Mutations in a nanobody designed against a DUF538 protein

The target was a eukaryotic DUF538 domain-containing protein, possibly one domain of it. The site comprised a helical face and the adjoining strands and loops.

Target sequence: MALIADELRAKAEVYYGDDICQQCTQLLLKEAGLPNGLLPLKDLIECGYVQETGYVWLKQKKRVDHVFQSLGRLVSYGTEITGYAEKGRIKKVKGIKTRELMVWVPVEEIALDEPATGKLICKSIAGITRTFPASAFHIPEKENQKKNFAAPKPVVLMEGAPQVVKNN

Starting nanobody: EVQLQESGGGLVQAGGSLRLSCAASGRTSRIYATGWFRQAPGKEREFVAEITKFFLTTYYADSVKGRFTISRDNAKNTVYLQMNSLKPEDTAVYYCAAKLLGDEDYTYWGQGTQVTVSS

Predicted complex (target, then binder):
């Protein structure tokens, strides 16, 4: 399947390499309010983002099968993952499958439930819907980035700015 | 490396409006957030507004909420600050700044543009 057309690439910001792609993915999830452990990808080769539509793609070297321990759920993340990201939701997902008994079921949409519920809704093809605590996909963040220093730095009063949101 | 160039400053009467522009060049895809800061004579530089990359989320200092609007034109790699209902207290040098992906702090700064609001 040709997941990325040349026309979309011309409209996209494209990044290469695991470090920058992991950073982009984490910041996108954070801005969307989605759990930071939702996409446990490895050895990312390339990612892209089209701001106008929210279209994203992620390419990794190999398929990653991940078990979310608190849920007992096995999820497969393919070598190419695409979708349309917006606040609280990733729509028209391709490249992610969840294990249901003895078959893999493609995930179509991942969304936060109503505000303040703390739940994540996973919709699969054919309308199969599962609800999970969003905390099951959360990974405690640690400082993992080197800061670039520029002189002079501003003395900033960040009134009204969400201080916690600016943590990676 | 990222270069930022502000423009649009000037002299305006209280109650008036100005639109500042911040044109980015270089490795602009690495920018996660673009912000405006200002510094009045004898005062420390202060935060004004910020807009983020993915969903264009905006943040404002309390002193400018409802009067200033930050926006971004991706095709031009330009961020705007629309300043309405200007007050003499808004007089300052306004700086555009960029925060890169993965950074906690703003590391790239423009040279600044003067805004003067007369009584």
């Amino acid at each position: 399947m040709a997941l990325i057309a040349d026309e979309l690439r011309a409209k996209a910001e494209v990044y290469y390499g695991d470090d920058i792609c992991q950073q982009c993915t984490q910041l996108l999830l954070k801005e969307a309010g989605l759990p930071n452990g939702l996409l446990p990808l490895k050895d990312l080769i390339e990612c892209g983002y089209v701001q106008e539509t929210g279209y994203v793609w992620l390419k990794q070297k190999k398929r990653v099968d991940h078990v979310f321990q608190s849920l007992g759920r096995l999820v497969s993340y393919g070598t190419e993952i695409t979708g349309y990201a917006e606040k609280g939701r990733i729509k028209k997902v391709k490249g992610i499958k969840t294990r249901e008994l003895m078959v893999w079921v493609p995930v179509e949409e991942i969304a936060l439930d109503e505000p303040a519920t703390g739940k994540l809704i996973c919709k699969s093809i054919a309308g199969i819907t599962r609800t999970f605590p969003a905390s099951a996909f959360h990974i405690p963040e640690k400082e993992n980035q080197k800061k670039n220093f520029a002189a002079p730095k501003p003395v900033v009063l960040m009134e009204g700015a969400p201080q916690v949101v600016k943590n990676n | 490396e990222v270069q930022l160039q502000e423009s649009g400053g000037g002299l305006v009467q209280a109650g008036g409006s100005l639109r500042l522009s911040c044109a980015a060049s270089g490795r602009t895809s690495r920018i996660y957030a673009t912000g405006w800061f200002r510094q009045a004579p004898g005062k420390e530089r202060e935060f004004v507004a910020e807009i983020t990359k993915f969903f264009l989320t905006t943040y404002y200092a309390d002193s400018v909420k409802g009067r200033f609007t930050i926006s971004r034109d991706n095709a031009k790699n330009t961020v705007y600050l629309q300043m309405n209902s200007l007050k003499p207290e808004d007089t300052a040098v306004y700086y555009c700044a960029a925060k890169l992906l993965g950074d906690e702090d703003y590391t790239y700064w423009g040279q600044g543009t003067q805004v003067t609001v007369s009584s």

Numbering was sequential along each chain, not by an antibody scheme. Initially, the binder's CDR1 and CDR3 lay near target Tyr15 and the helix carrying Leu27, while CDR2 reached target Glu31, Tyr49 and Lys87. All structures and outcomes came from computation, not from an assay. Each variant was made from and compared with the running best, at first the starting nanobody.

1. F55Y+L56Q was predicted to impair binding and was dropped. In CDR2, Tyr55 kept the packing of Phe55 and added a hydrogen bond to the target Leu28 backbone, while Gln56, like the leucine, rested on target Gln51. However, the pose shifted and binder Phe54 lost its backbone hydrogen bonds to target Glu31 and Tyr49. Accommodating the added hydroxyl may have displaced the loop.

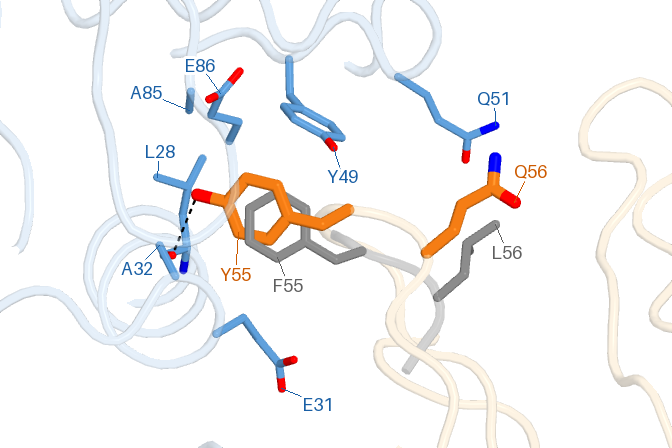
F55Y+L56Q near target Leu28, Glu31 and Gln51, with old side chains gray, new ones orange and target residues blue. Throughout, dashed lines are the polar contacts of just the one model drawn; the discussion ignores those that don't recur across predictions.

2. Y32W+F54T was expected to be a weaker binder and was not kept. Trp32 in CDR1 lost the tyrosine's hydrogen bond to target Glu31. Thr54 in CDR2 gained one to that residue but gave up the phenylalanine's packing on target Cys24, Leu27 and Leu28. A small polar side chain probably covered this hydrophobic patch poorly.

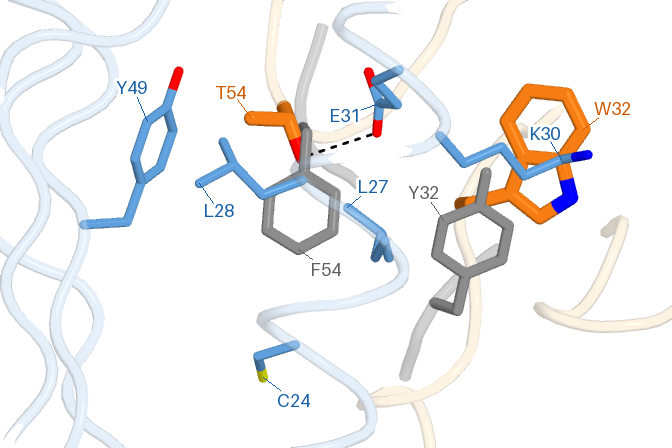
Y32W+F54T beside target Cys24, Leu27, Leu28 and Glu31.

3. With E50K+F54W, predicted binding was weaker, and the running best stood. Reversing the charge at CDR2 position 50 removed a salt bridge to target Lys166. Trp54 reached target Tyr15 but no longer packed on Leu27 or Glu31. Either the lost charge pair or the larger ring could have been responsible.

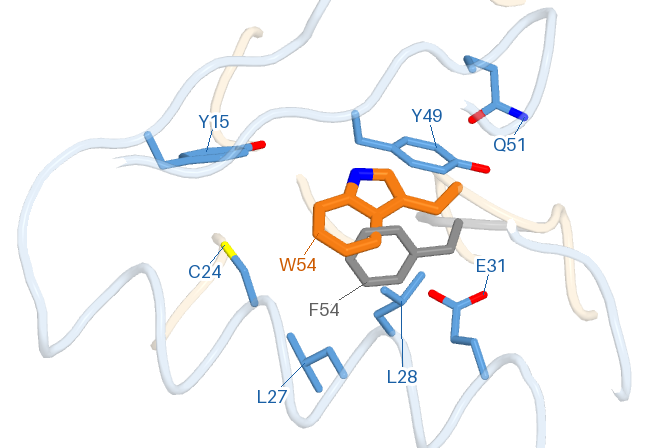
F54W among target Tyr15, Leu27, Leu28 and Tyr49.

4. R30Y+L56H was predicted to improve binding and became the running best. In CDR1, Arg30 had only grazed target Ile20, whereas Tyr30 packed on both Tyr15 and Ile20, a surface likely better suited to a ring than to a charge. His56 made lighter contact than the leucine, and binder Lys53 gained a backbone hydrogen bond to target Gln51. Tyr30 seemed the likelier contributor, although it was not tested alone.

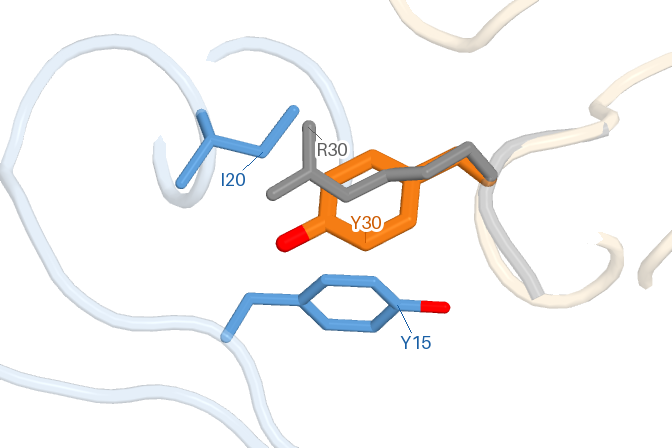
R30Y against target Tyr15 and Ile20, with the old binder overlaid on the new pose.

5. F54V+E104P was predicted to be harmful and was discarded. Val54 packed on the same target residues as Phe54, but the binder shifted, and its Ser29 and Tyr30 lost their hold on target Glu13 and Tyr15. CDR3 position 104 had no persistent contact before or after. The smaller side chain may have reseated the binder, or proline may have constrained CDR3.

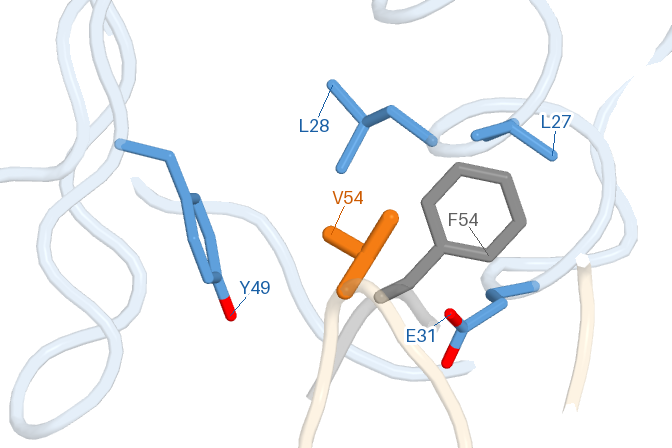
F54V beside target Leu27, Leu28 and Tyr49, with the old binder overlaid on the new pose.

6. E104S+T107N was expected to be a weaker binder and was set aside. Neither CDR3 position touched the target consistently, before or after. Binder Trp109 lost its packing on target Pro162 and binder Gly102 gained a backbone hydrogen bond to target Gln23, but the contacts offered no clear explanation.

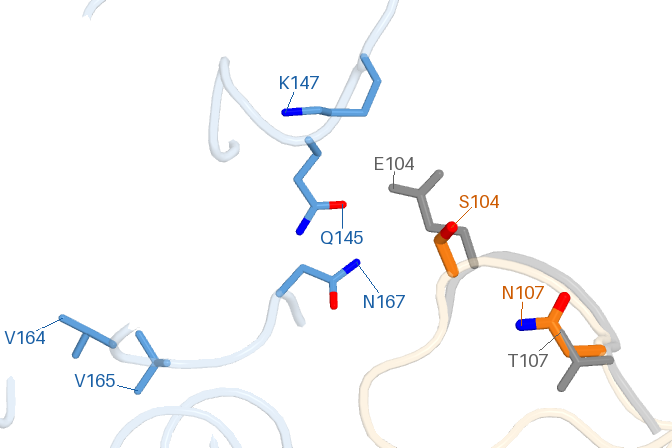
E104S+T107N with target Gln145, Lys147 and Val164.

7. S29D+F55N was predicted to impair binding severely and was rejected. The complex could not be modelled reliably. Ser29 in CDR1 had rested on target Glu13, which might repel an aspartate. Phe55 had covered target Leu28, Glu31, Ala32 and Ala85 through Lys87, a broad surface that asparagine was unlikely to fill.

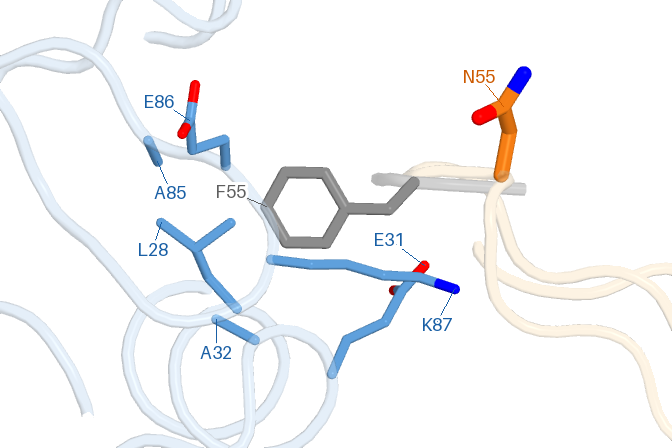
F55N laid onto the earlier pose, near target Leu28, Ala32 and Ala85.

8. For R27K+L101V, predicted binding was weaker, so the running best was unchanged. CDR1 position 27 stayed out of steady contact. In CDR3, Leu101 had packed on target Tyr15, Ile20 and Cys24, but Val101 met Gln23 and Leu27 instead, and binder Tyr30 also left target Tyr15. Valine was perhaps too short to span the site.

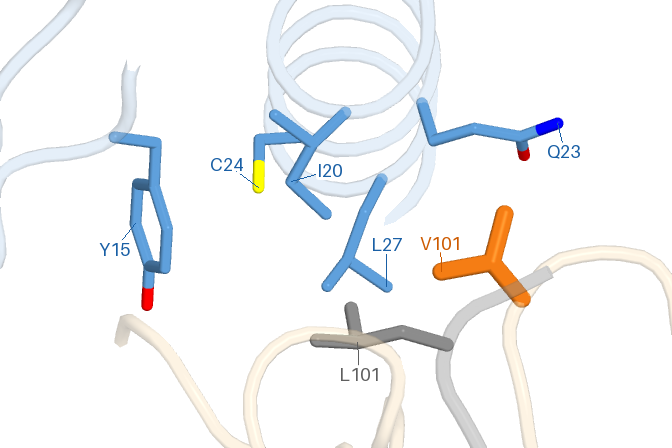
L101V among target Tyr15, Ile20, Gln23, Cys24 and Leu27.

9. L101I+D105E was expected to be a stronger binder, and both mutations were carried forward. Ile101 kept the leucine's contacts with target Tyr15, Ile20 and Cys24 and added Gln23 and Leu27. CDR3 position 105 merely brushed the target with either acid. The gain plausibly came from isoleucine, whose different branching appeared to fit the helix face more fully.

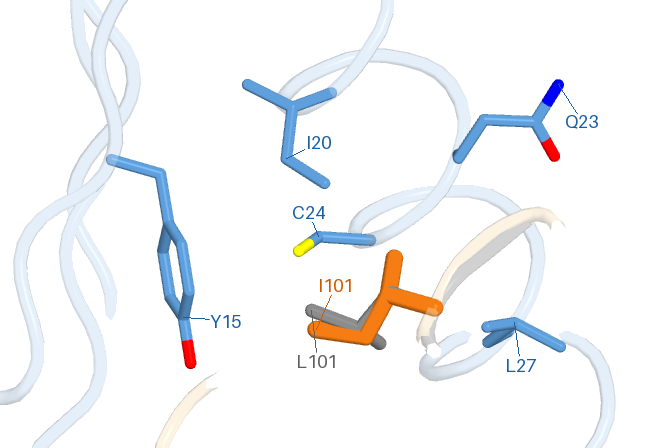
L101I against target Tyr15, Ile20, Gln23, Cys24 and Leu27, with the old binder overlaid on the new pose.

10. Y30L+Y32V was predicted to be harmful and was not retained. Leu30 lost the tyrosine's packing on target Tyr15 and scarcely reached Ile20. Val32 still met target Leu27 but lost all contact with Glu31, including the hydrogen bond. Binder Ile101 also left target Tyr15. The smaller aliphatic side chains apparently lacked the reach of the two rings.

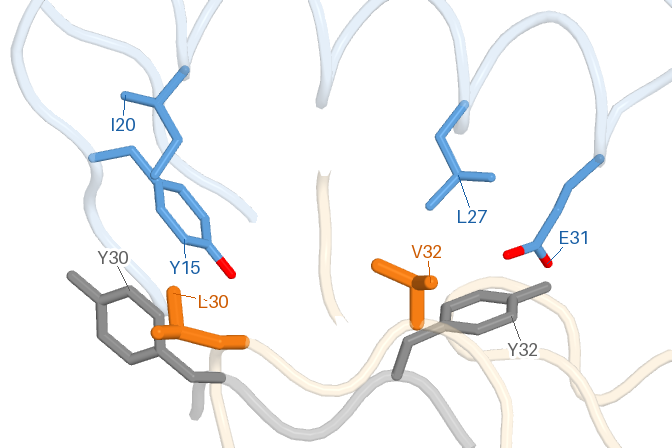
Y30L+Y32V near target Tyr15, Ile20, Leu27 and Glu31.

11. With T52L+G102L, predicted binding was stronger, and this variant became the running best. In CDR3, Gly102 had hardly touched the helix, whereas Leu102 packed on target Ile20 and Gln23, probably burying more nonpolar surface. In CDR2, Leu52 kept the threonine's packing on target Glu31 without its hydrogen bond. That glutamate also lost its bonds to binder Tyr32 and Lys53 but gained backbone hydrogen bonds with binder His56 and Thr57. The two mutations' contributions were not separated.

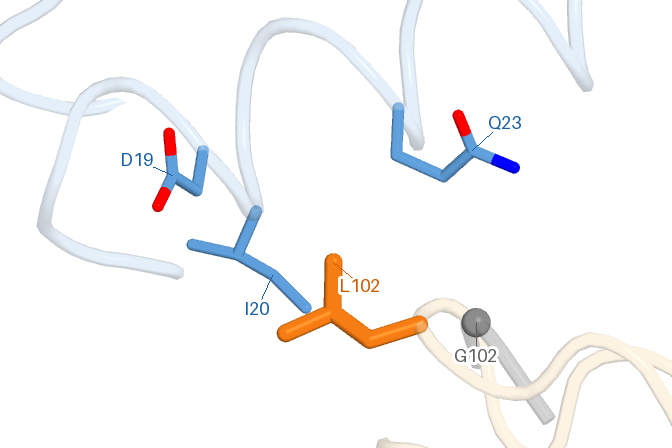
G102L beside target Asp19, Ile20 and Gln23.

12. Y32R+L52S was predicted to impair binding and was dropped. Arg32 packed on target Leu27 as the tyrosine had, without forming a salt bridge to Glu31. Ser52 restored a hydrogen bond to target Glu31, but the backbone bonds from binder His56 and Thr57 disappeared. This may have been a poor exchange, although the arginine could also have been responsible.

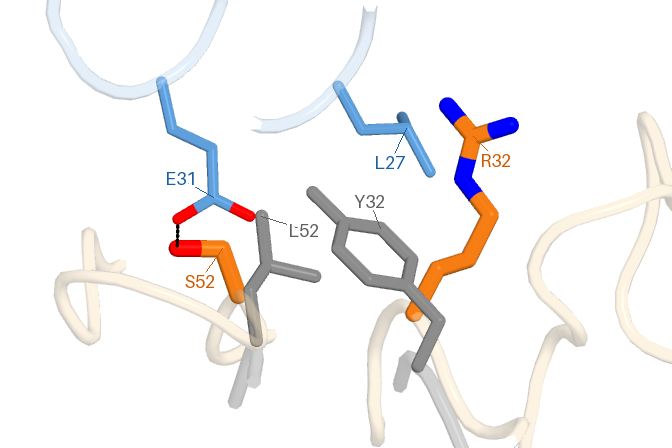
Y32R+L52S near target Leu27 and Glu31.

13. S29A+T107V was predicted to be harmless, with no clear gain, and was not adopted. Ala29 preserved the serine's packing on target Glu13 and its backbone hydrogen bond to Tyr15, suggesting that the hydroxyl was dispensable. Position 107 remained without a stable contact.

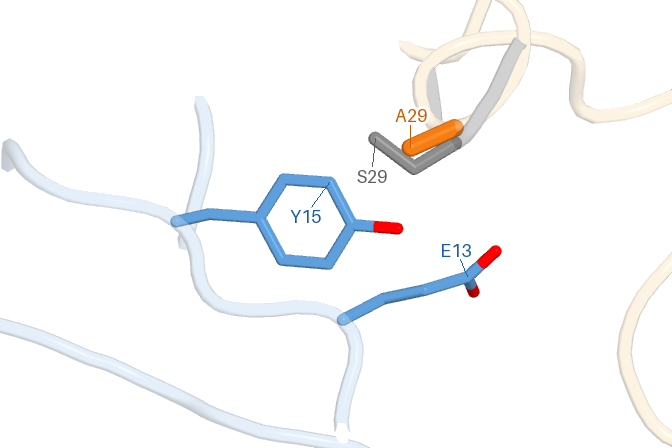
S29A beside target Glu13 and Tyr15.

14. F55G+I101Y was expected to be a much weaker binder and was discarded. No dependable pose emerged. Glycine removed the ring that had spanned the target surface from Leu28 to Lys87, and tyrosine may have been too bulky where Ile101 had fitted against the helix. Either change might have sufficed.

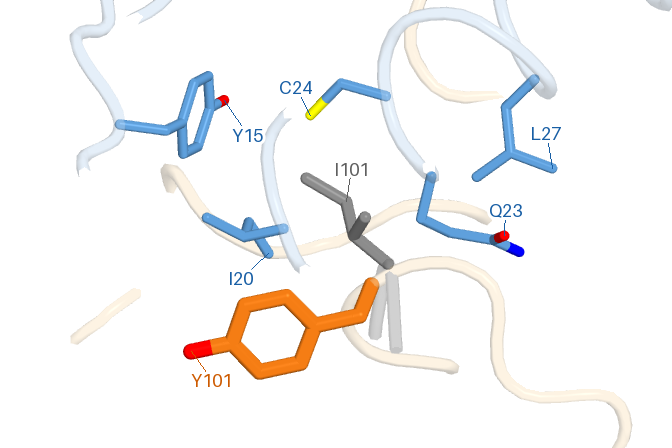
I101Y laid onto the earlier pose, among target Tyr15, Ile20, Cys24 and Leu27.

15. For Y32R+E105Y, predicted binding was weaker, and the running best stood. Arg32 again packed only on target Leu27. Tyr105 packed on target Leu157, whereas the glutamate had only skimmed Lys153, but binder Lys53 lost its backbone hydrogen bond to target Gln51. As in variant 12, a charge beside a leucine may have been unfavorable, though Y32R was never tested alone.

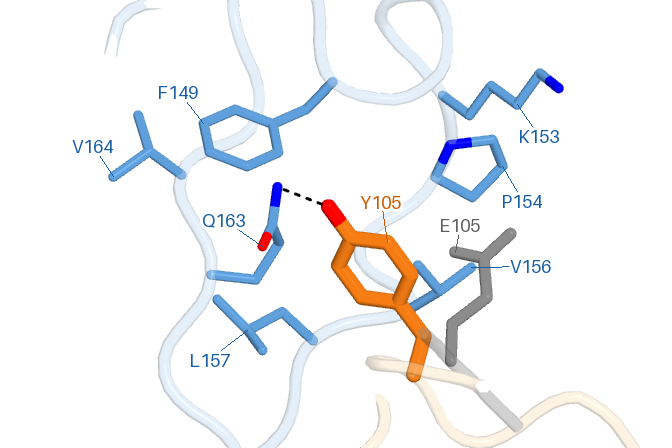
E105Y near target Lys153, Val156 and Leu157.

The best design overall was variant 11, which carried R30Y+T52L+L56H+L101I+G102L+D105E. It was expected to be a much stronger binder than the starting nanobody, and its interface was modelled with confidence.

Final sequence: EVQLQESGGGLVQAGGSLRLSCAASGRTSYIYATGWFRQAPGKEREFVAEILKFFHTTYYADSVKGRFTISRDNAKNTVYLQMNSLKPEDTAVYYCAAKLILDEEYTYWGQGTQVTVSS

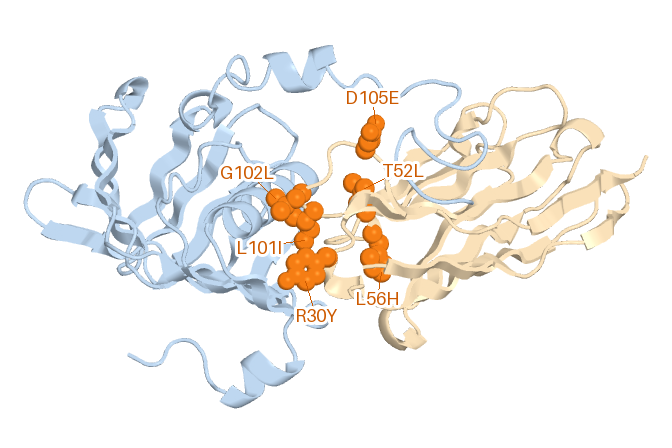
The whole final complex, with the target pale blue, the binder pale orange and side chains that differ from the start as orange spheres.

The predictions favored broad hydrophobic coverage of the target helix and neighboring strands, with the caveat that mutations were always tested in pairs. Binder Phe54 and Phe55 together covered target Leu27, Leu28, Ala32, Tyr49 and Ala85 through Lys87, and every variant replacing either was predicted to impair binding. The surface around target Tyr15, Ile20 and Gln23 suited an aromatic ring at binder position 30, isoleucine at 101 and leucine at 102. Tyrosine was preferred at 32, against target Leu27, and serine or alanine served at 29. Polar anchoring came from binder Lys53, paired with target Glu13, and from CDR2 backbone hydrogen bonds to target Glu31, Tyr49 and Gln51, with leucine at binder position 52 packing on target Glu31. The predictions argued against small or polar replacements for the two phenylalanines, valine or tyrosine at 101, arginine at 32, and gaining a side-chain hydrogen bond at the expense of packing or backbone bonds.